# Mutating a minibinder against an Enterococcus faecium regulator

The target was the M protein trans-acting positive regulator of Enterococcus faecium, possibly just one domain of it.

Target sequence: MLENYIERNIFRKVYLCEQLFEFQEIDIEQTAISLRVTTPTILHDLESLAECLEYCIKEQVREKHKYKLVFKHGIALSELTQFLYGQSYFLKFLSYLNCQIKLDRSSILT

Starting binder sequence: SSEMKQIVQALIDFMMMVLEENGPDKDKEFAAMLKMFFSQFKDKNLEELLKVAKERLKKSKDKEERKVLTLMIKALEEVIEERRAAQ

All structures and binding effects described here came from computer prediction, not laboratory testing.

The 87-residue binder lay against the target mainly through its first two helices. Its Leu11, Phe14, Met33 and Phe37 covered a largely aromatic patch formed by target Tyr89, Phe90, Phe93 and Tyr96. Binder Gln40, Lys42 and Asn45 hydrogen-bonded to the target's tail, Ser106 to Thr110.

Each variant was compared with the template, the best design so far, which was initially this starting binder. All mutations were in the binder.

## Tyrosine in place of Phe14, glutamate in place of Lys26

Judged against the template, this variant's predicted hold was far looser, and no reliable pose emerged. Phe14 had nestled among target Tyr89, Lys92, Phe93 and Tyr96, where an added hydroxyl may fit poorly. Lys26 only grazed target Tyr89, but its charge reversal could also have mattered.

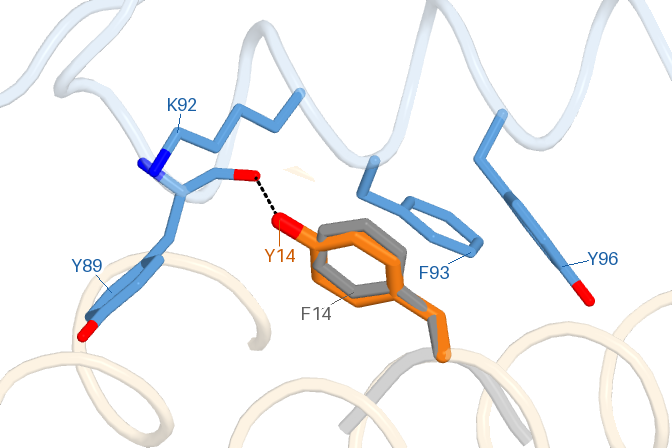
Tyrosine replacing Phe14 near target Tyr89, Lys92, Phe93 and Tyr96, with the old side chain gray, the new orange and target residues blue. Each close-up shows one of several predicted models, with close polar atoms joined by dashes; a bond that most other predictions lack is treated as absent in the text.

## Valine in place of Ala32, phenylalanine in place of Met33

These mutations were predicted to make the binder stick less tightly. Val32 still touched target Glu7, and Phe33 added target Phe93 to methionine's contacts with Tyr89 and Phe90. However, binder Met17 lost target Tyr96, so the rigid ring may have displaced neighbouring packing.

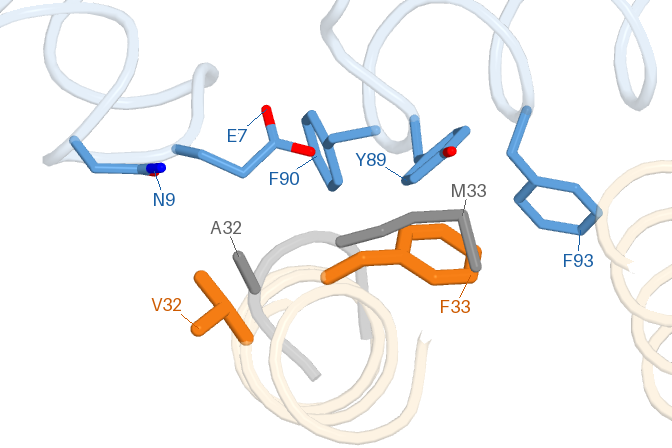
Phe33 and Val32 near target Glu7, Tyr89, Phe90 and Phe93.

## Tryptophan in place of Glu3, glutamate in place of Arg83

This pair rendered the modelled binder much less sticky. Position 3 traded target Ile108 for Ser107, and position 83 lost its faint touch on target Thr110. Binder Met4, Phe41 and Lys42 also shed tail contacts, suggesting that the bulky indole disturbed this region.

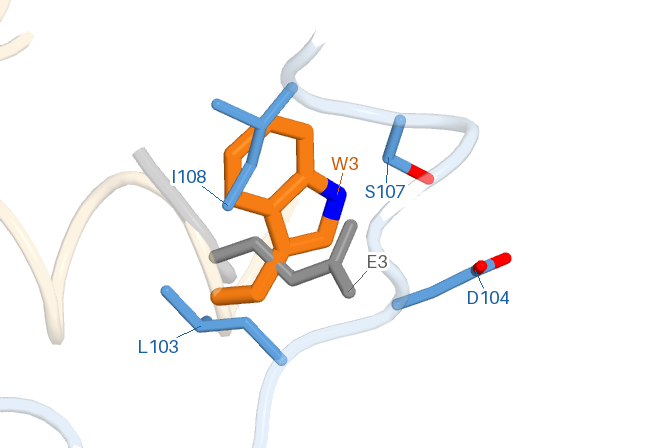
Trp3 near target Leu103, Asp104, Ser107 and Ile108.

## Glycine in place of Ile7, leucine in place of Val18

Predicted binding fell sharply, leaving no dependable pose. Ile7 had rested on target Leu103, and Val18 on target Tyr89. Glycine removes a hydrophobic side chain and tends to destabilize helices, though Leu18 may have contributed too.

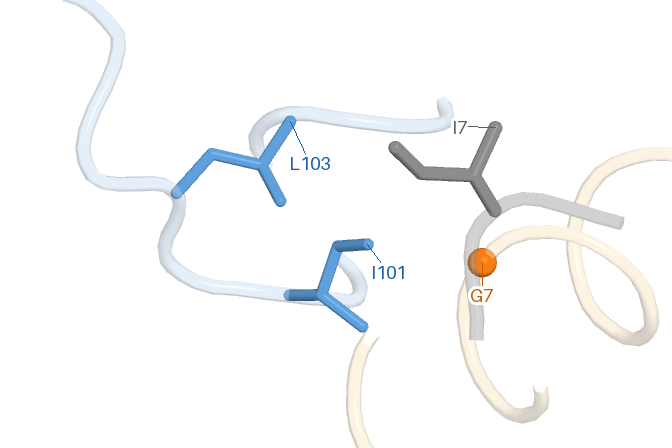
Gly7, overlaid on the template's pose, near target Ile101 and Leu103.

## Proline in place of Glu3, leucine in place of Phe14

The computed hold was far weaker than the template's, with no trustworthy placement. Proline may have altered the start of helix 1 beside target Ile108, while leucine lacks the flat ring that Phe14 offered the target's aromatic patch.

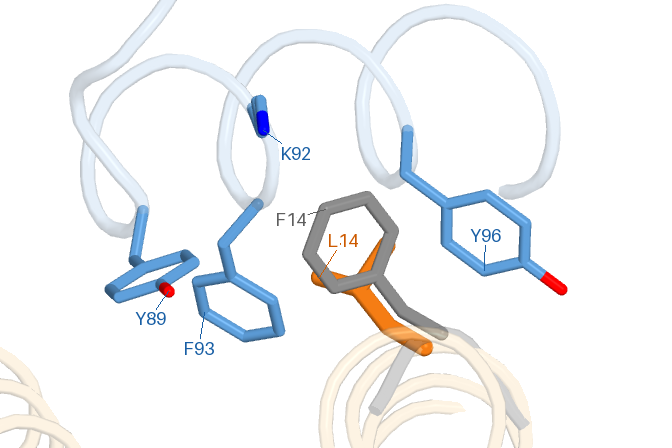
Leu14 near target Tyr89, Lys92, Phe93 and Tyr96.

## Histidine in place of Glu29, serine in place of Met36

Put simply, the binder was expected to stick less tightly. His29 kept the contact with target Tyr89. Ser36 hydrogen-bonded to the target's Tyr5 backbone and retained Phe90, but gave up methionine's packing on Asn4, Tyr5 and Ile6. New contacts from binder Ser39 and Gln40 to target Tyr5 apparently did not compensate.

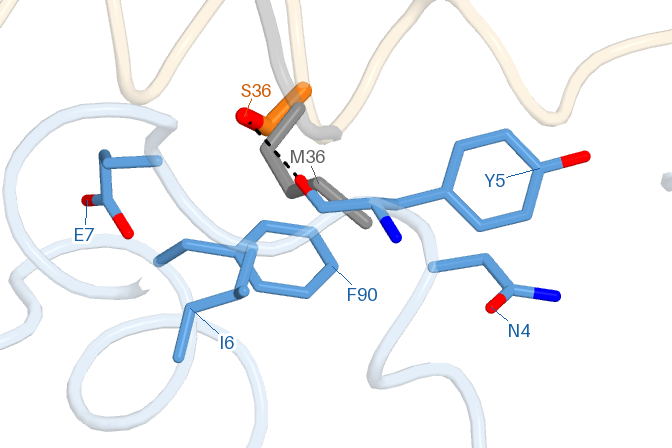
Ser36 near target Asn4, Tyr5, Ile6 and Phe90.

## Tyrosine in place of Phe14, asparagine in place of Met17

These changes left the binder far less sticky in prediction, and its placement uncertain. Both original residues had packed against target Tyr96, and both replacements were more polar. This second setback involving Tyr14 suggested, without proving, that the patch favored nonpolar partners.

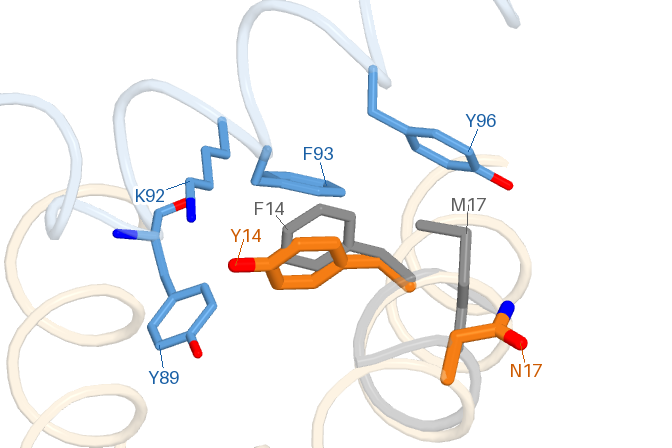
Tyr14 and Asn17, overlaid on the template's pose, near target Tyr89, Phe93 and Tyr96.

## Arginine in place of Leu11, serine in place of Lys42

Computed binding dropped steeply, and no convincing pose was found. Arginine brought charge to where Leu11 had met target Phe93. Serine was probably too short to reproduce Lys42's packing along the target's tail and its hydrogen bond to the Ser106 backbone.

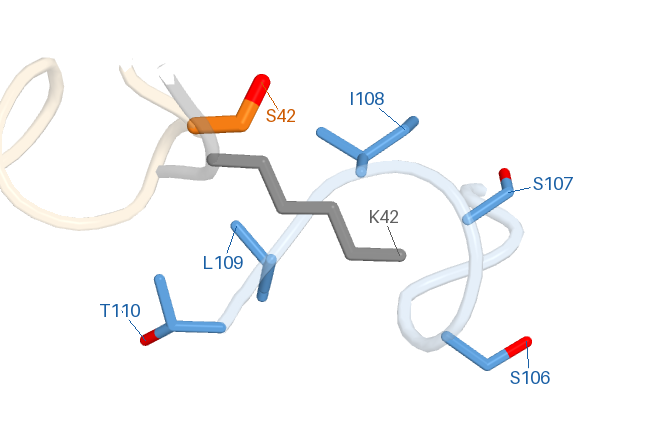
Ser42, overlaid on the template's pose, beside target Ser106 to Thr110.

## Glutamine in place of Glu3, valine in place of Phe41

Against the template, the predicted hold was firmer, so this variant became the new template. Gln3 kept target Ile108, added Leu103 and hydrogen-bonded to the backbone of Lys102 and Asp104. Unlike glutamate, its amide can donate hydrogen bonds, which plausibly suited this loop. Val41 only brushed the tail that Phe41 had packed against. Binder Ile7 gained target Ile108, while binder Ala10 and Asn45 lost some packing.

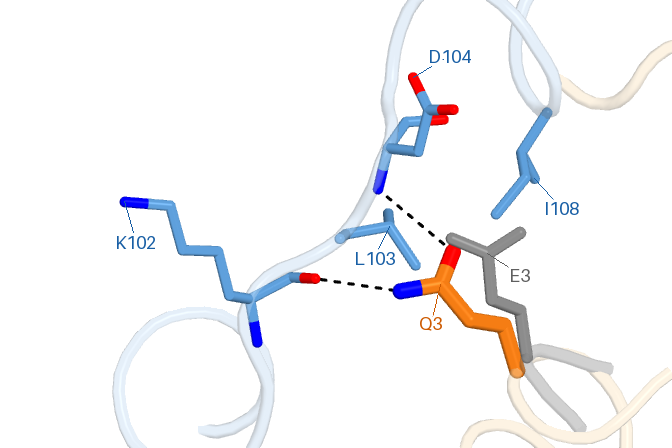
Gln3 near target Lys102, Leu103, Asp104 and Ile108.

## Asparagine in place of Met36, leucine in place of Gln40

This pair was predicted to make the binder stick more tightly, and both mutations were carried forward. Asn36 lost target Ile6 but hydrogen-bonded to the Tyr5 backbone while still packing on Tyr5 and Phe90. Leu40 preserved the backbone bonds to target Thr110 and added hydrophobic packing on Leu2, Tyr5 and Phe90. Ser36 had also bonded to that backbone in a weaker variant, so the new packing may have made the difference.

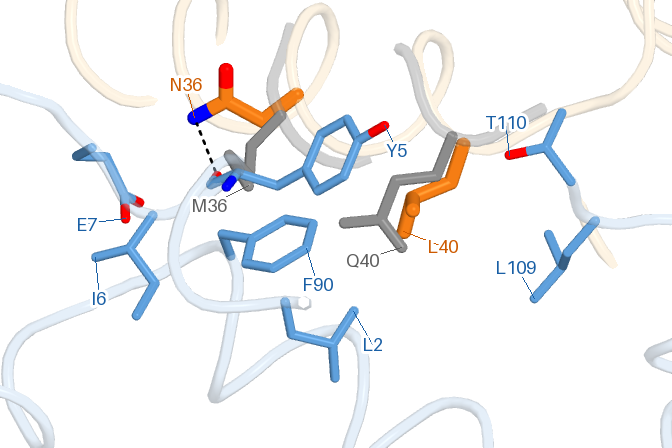
Leu40 and Asn36 near target Leu2, Tyr5, Phe90 and Thr110.

## Asparagine in place of Asp13, glutamate in place of Lys42

These mutations rendered the modelled binder much less sticky, without a credible pose. Asp13 had scarcely reached target Tyr96, making position 42 the likelier cause. A negative charge there would poorly replace lysine's hydrogen-bond donation to the target's backbone.

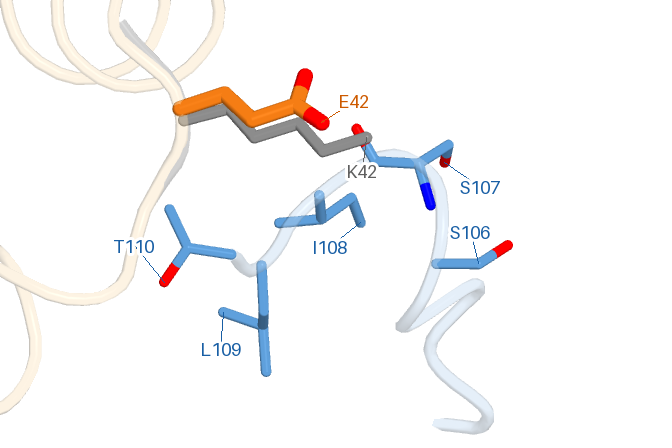
Glu42, overlaid on the template's pose, beside target Ser106 to Thr110.

## Valine in place of Ile7, isoleucine in place of Leu11

Predicted binding decreased greatly, and the pose became uncertain. Both changes preserved hydrophobicity, but valine shortened the side chain facing target Leu103, and isoleucine moved the branch point of the one facing target Phe93. Shape appeared to matter here.

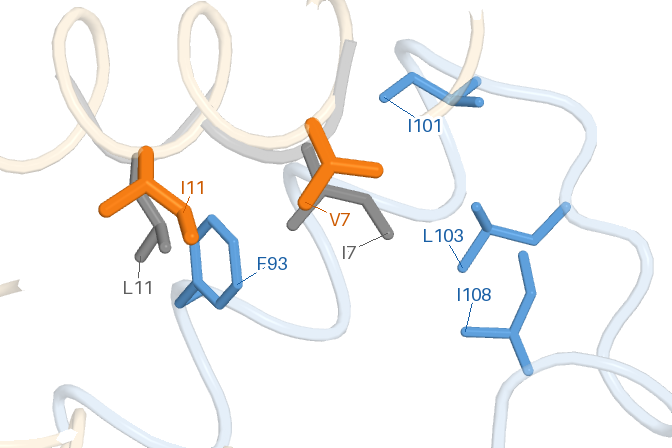
Val7 and Ile11, overlaid on the template's pose, near target Phe93, Leu103 and Ile108.

## Valine in place of Ala10, phenylalanine in place of Leu11

Compared with the template, the modelled grip was far looser, with no reliable placement. Ala10 had skimmed target Phe93, Tyr96, Leu97 and Ile101, and Leu11 had leaned on Phe93. Enlarging both may have crowded helix 1 away from that surface.

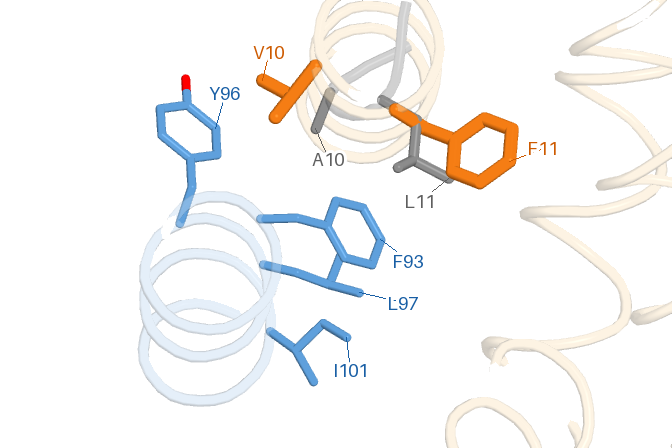
Val10 and Phe11 near target Phe93, Tyr96, Leu97 and Ile101.

## Leucine in place of Ala10, phenylalanine in place of Glu29

This variant was expected to stick much less tightly. Leu10 packed on target Tyr96, Leu97, Gln100 and Ile101, and Phe29 kept target Tyr89. Yet binder Phe14 lost Tyr89, so the added bulk may have formed contacts at the expense of the central fit.

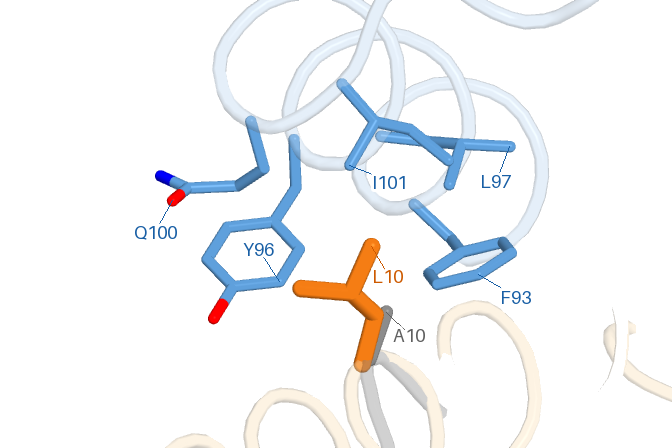
Leu10 near target Tyr96, Leu97, Gln100 and Ile101.

## Tyrosine in place of Gln3, leucine in place of Val18

In the prediction, these mutations left the binder far less sticky. Tyr3 kept target Ile108 and the Asp104 backbone bond, but lost the Lys102 bond and Leu103 packing. Leu18 stayed on target Tyr89, which gained binder Asn22 and Phe30 as partners but lost Phe14. Binder Ile7 also left target Leu103, suggesting that helix 1 had shifted.

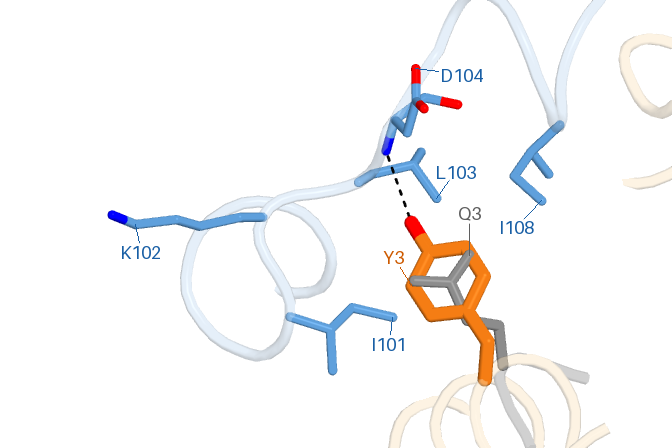
Tyr3 near target Lys102, Leu103, Asp104 and Ile108.

## Leucine in place of Phe30, isoleucine in place of Ala32

Predicted binding increased, and this variant became the template. The mutated residues' own contacts did not explain why: position 30 still had no lasting target contact, and position 32 still only grazed target Glu7. The effect may have been indirect, since binder Glu21 and Lys26 now hydrogen-bonded to target Tyr89, and binder Ile7 packed on target Ile108.

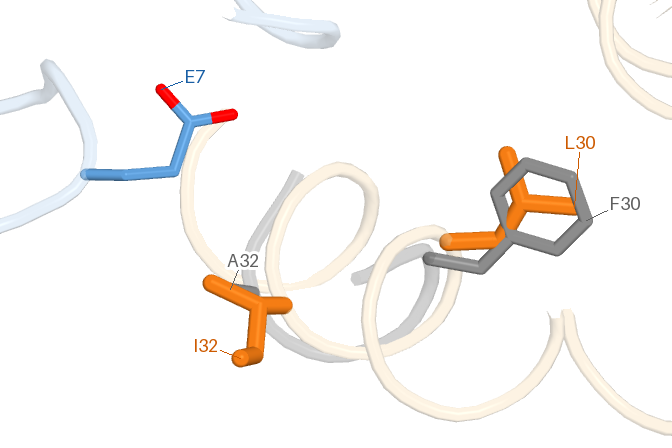
Ile32 and Leu30, with target Glu7.

## Phenylalanine in place of Gln3 and of Lys42

Judged against the template, the computed hold was much looser. Phe3 packed on target Ile101 and Ile108, and Phe42 on target Leu109 and Thr110, but both positions lost their hydrogen bonds, as did binder Glu21 and Lys26. Nonpolar rings were probably poor partners for the target's exposed backbone.

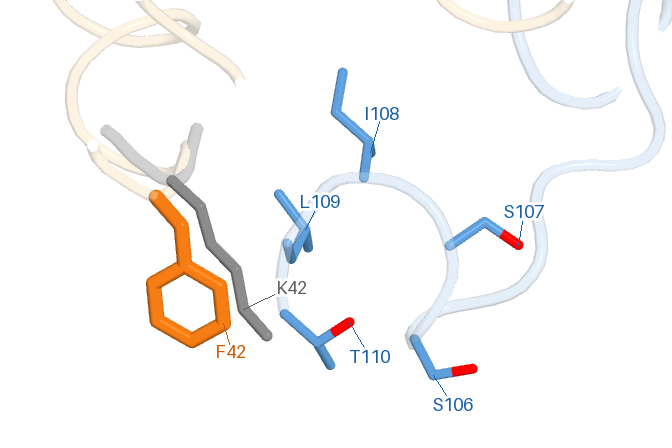
Phe42 beside target Ser106 to Thr110.

## Aspartate in place of Glu21 and of Asn36

This pair was predicted to make the binder stick far less tightly. The shorter Asp21 no longer reached target Tyr89. Asp36 kept target Phe90 but lost Tyr5, perhaps because a carboxylate cannot donate a hydrogen bond. New contacts from binder helix 2 to target Gln82 and Tyr85 suggested a shifted pose.

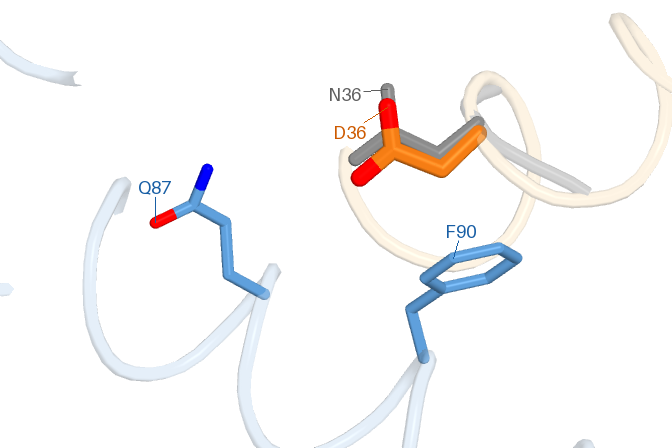
Asp36 near target Gln87 and Phe90, with the old binder overlaid on the new pose.

## The best design and what the target favors

The best design carried Gln3, Leu30, Ile32, Asn36, Leu40 and Val41. Its predicted binding far exceeded the starting binder's, and its interface was modelled with confidence.

Final sequence: SSQMKQIVQALIDFMMMVLEENGPDKDKELAIMLKNFFSLVKDKNLEELLKVAKERLKKSKDKEERKVLTLMIKALEEVIEERRAAQ

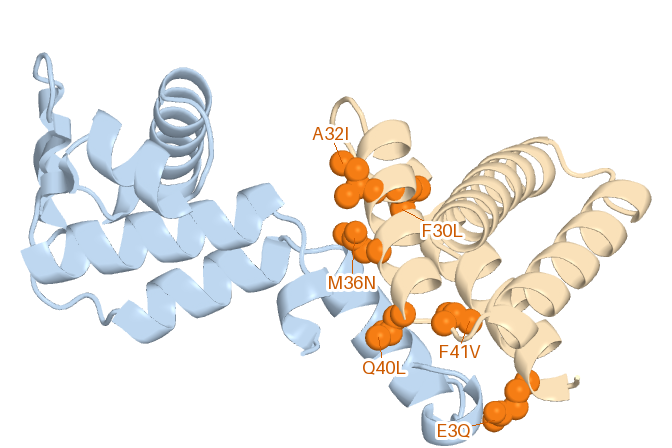
The final complex, with the target pale blue, the binder pale orange and the changed side chains as orange spheres.

Because mutations came in pairs, individual contributions remain inferences. The predictions favor a closely fitted hydrophobic centre: binder Leu11, Phe14, Met17, Val18, Met33 and Phe37 over the target's aromatic patch, Ile7 on target Leu103 and Ile108, and a small residue at binder position 10. They also favor binder Leu40 against target Leu2, Tyr5 and Phe90.

Around this centre, they favor polar side chains with suitable reach. Binder Gln3, Asn36, Lys42 and Asn45 bonded to target backbone, while binder Glu21 and Lys26 bonded to target Tyr89. Leu30 and Ile32 may help indirectly.

The predictions argue against aromatic residues at binder position 3, replacing Lys42, negative charge at 36, extra bulk at 10, and even conservative changes at 7, 11 and 14.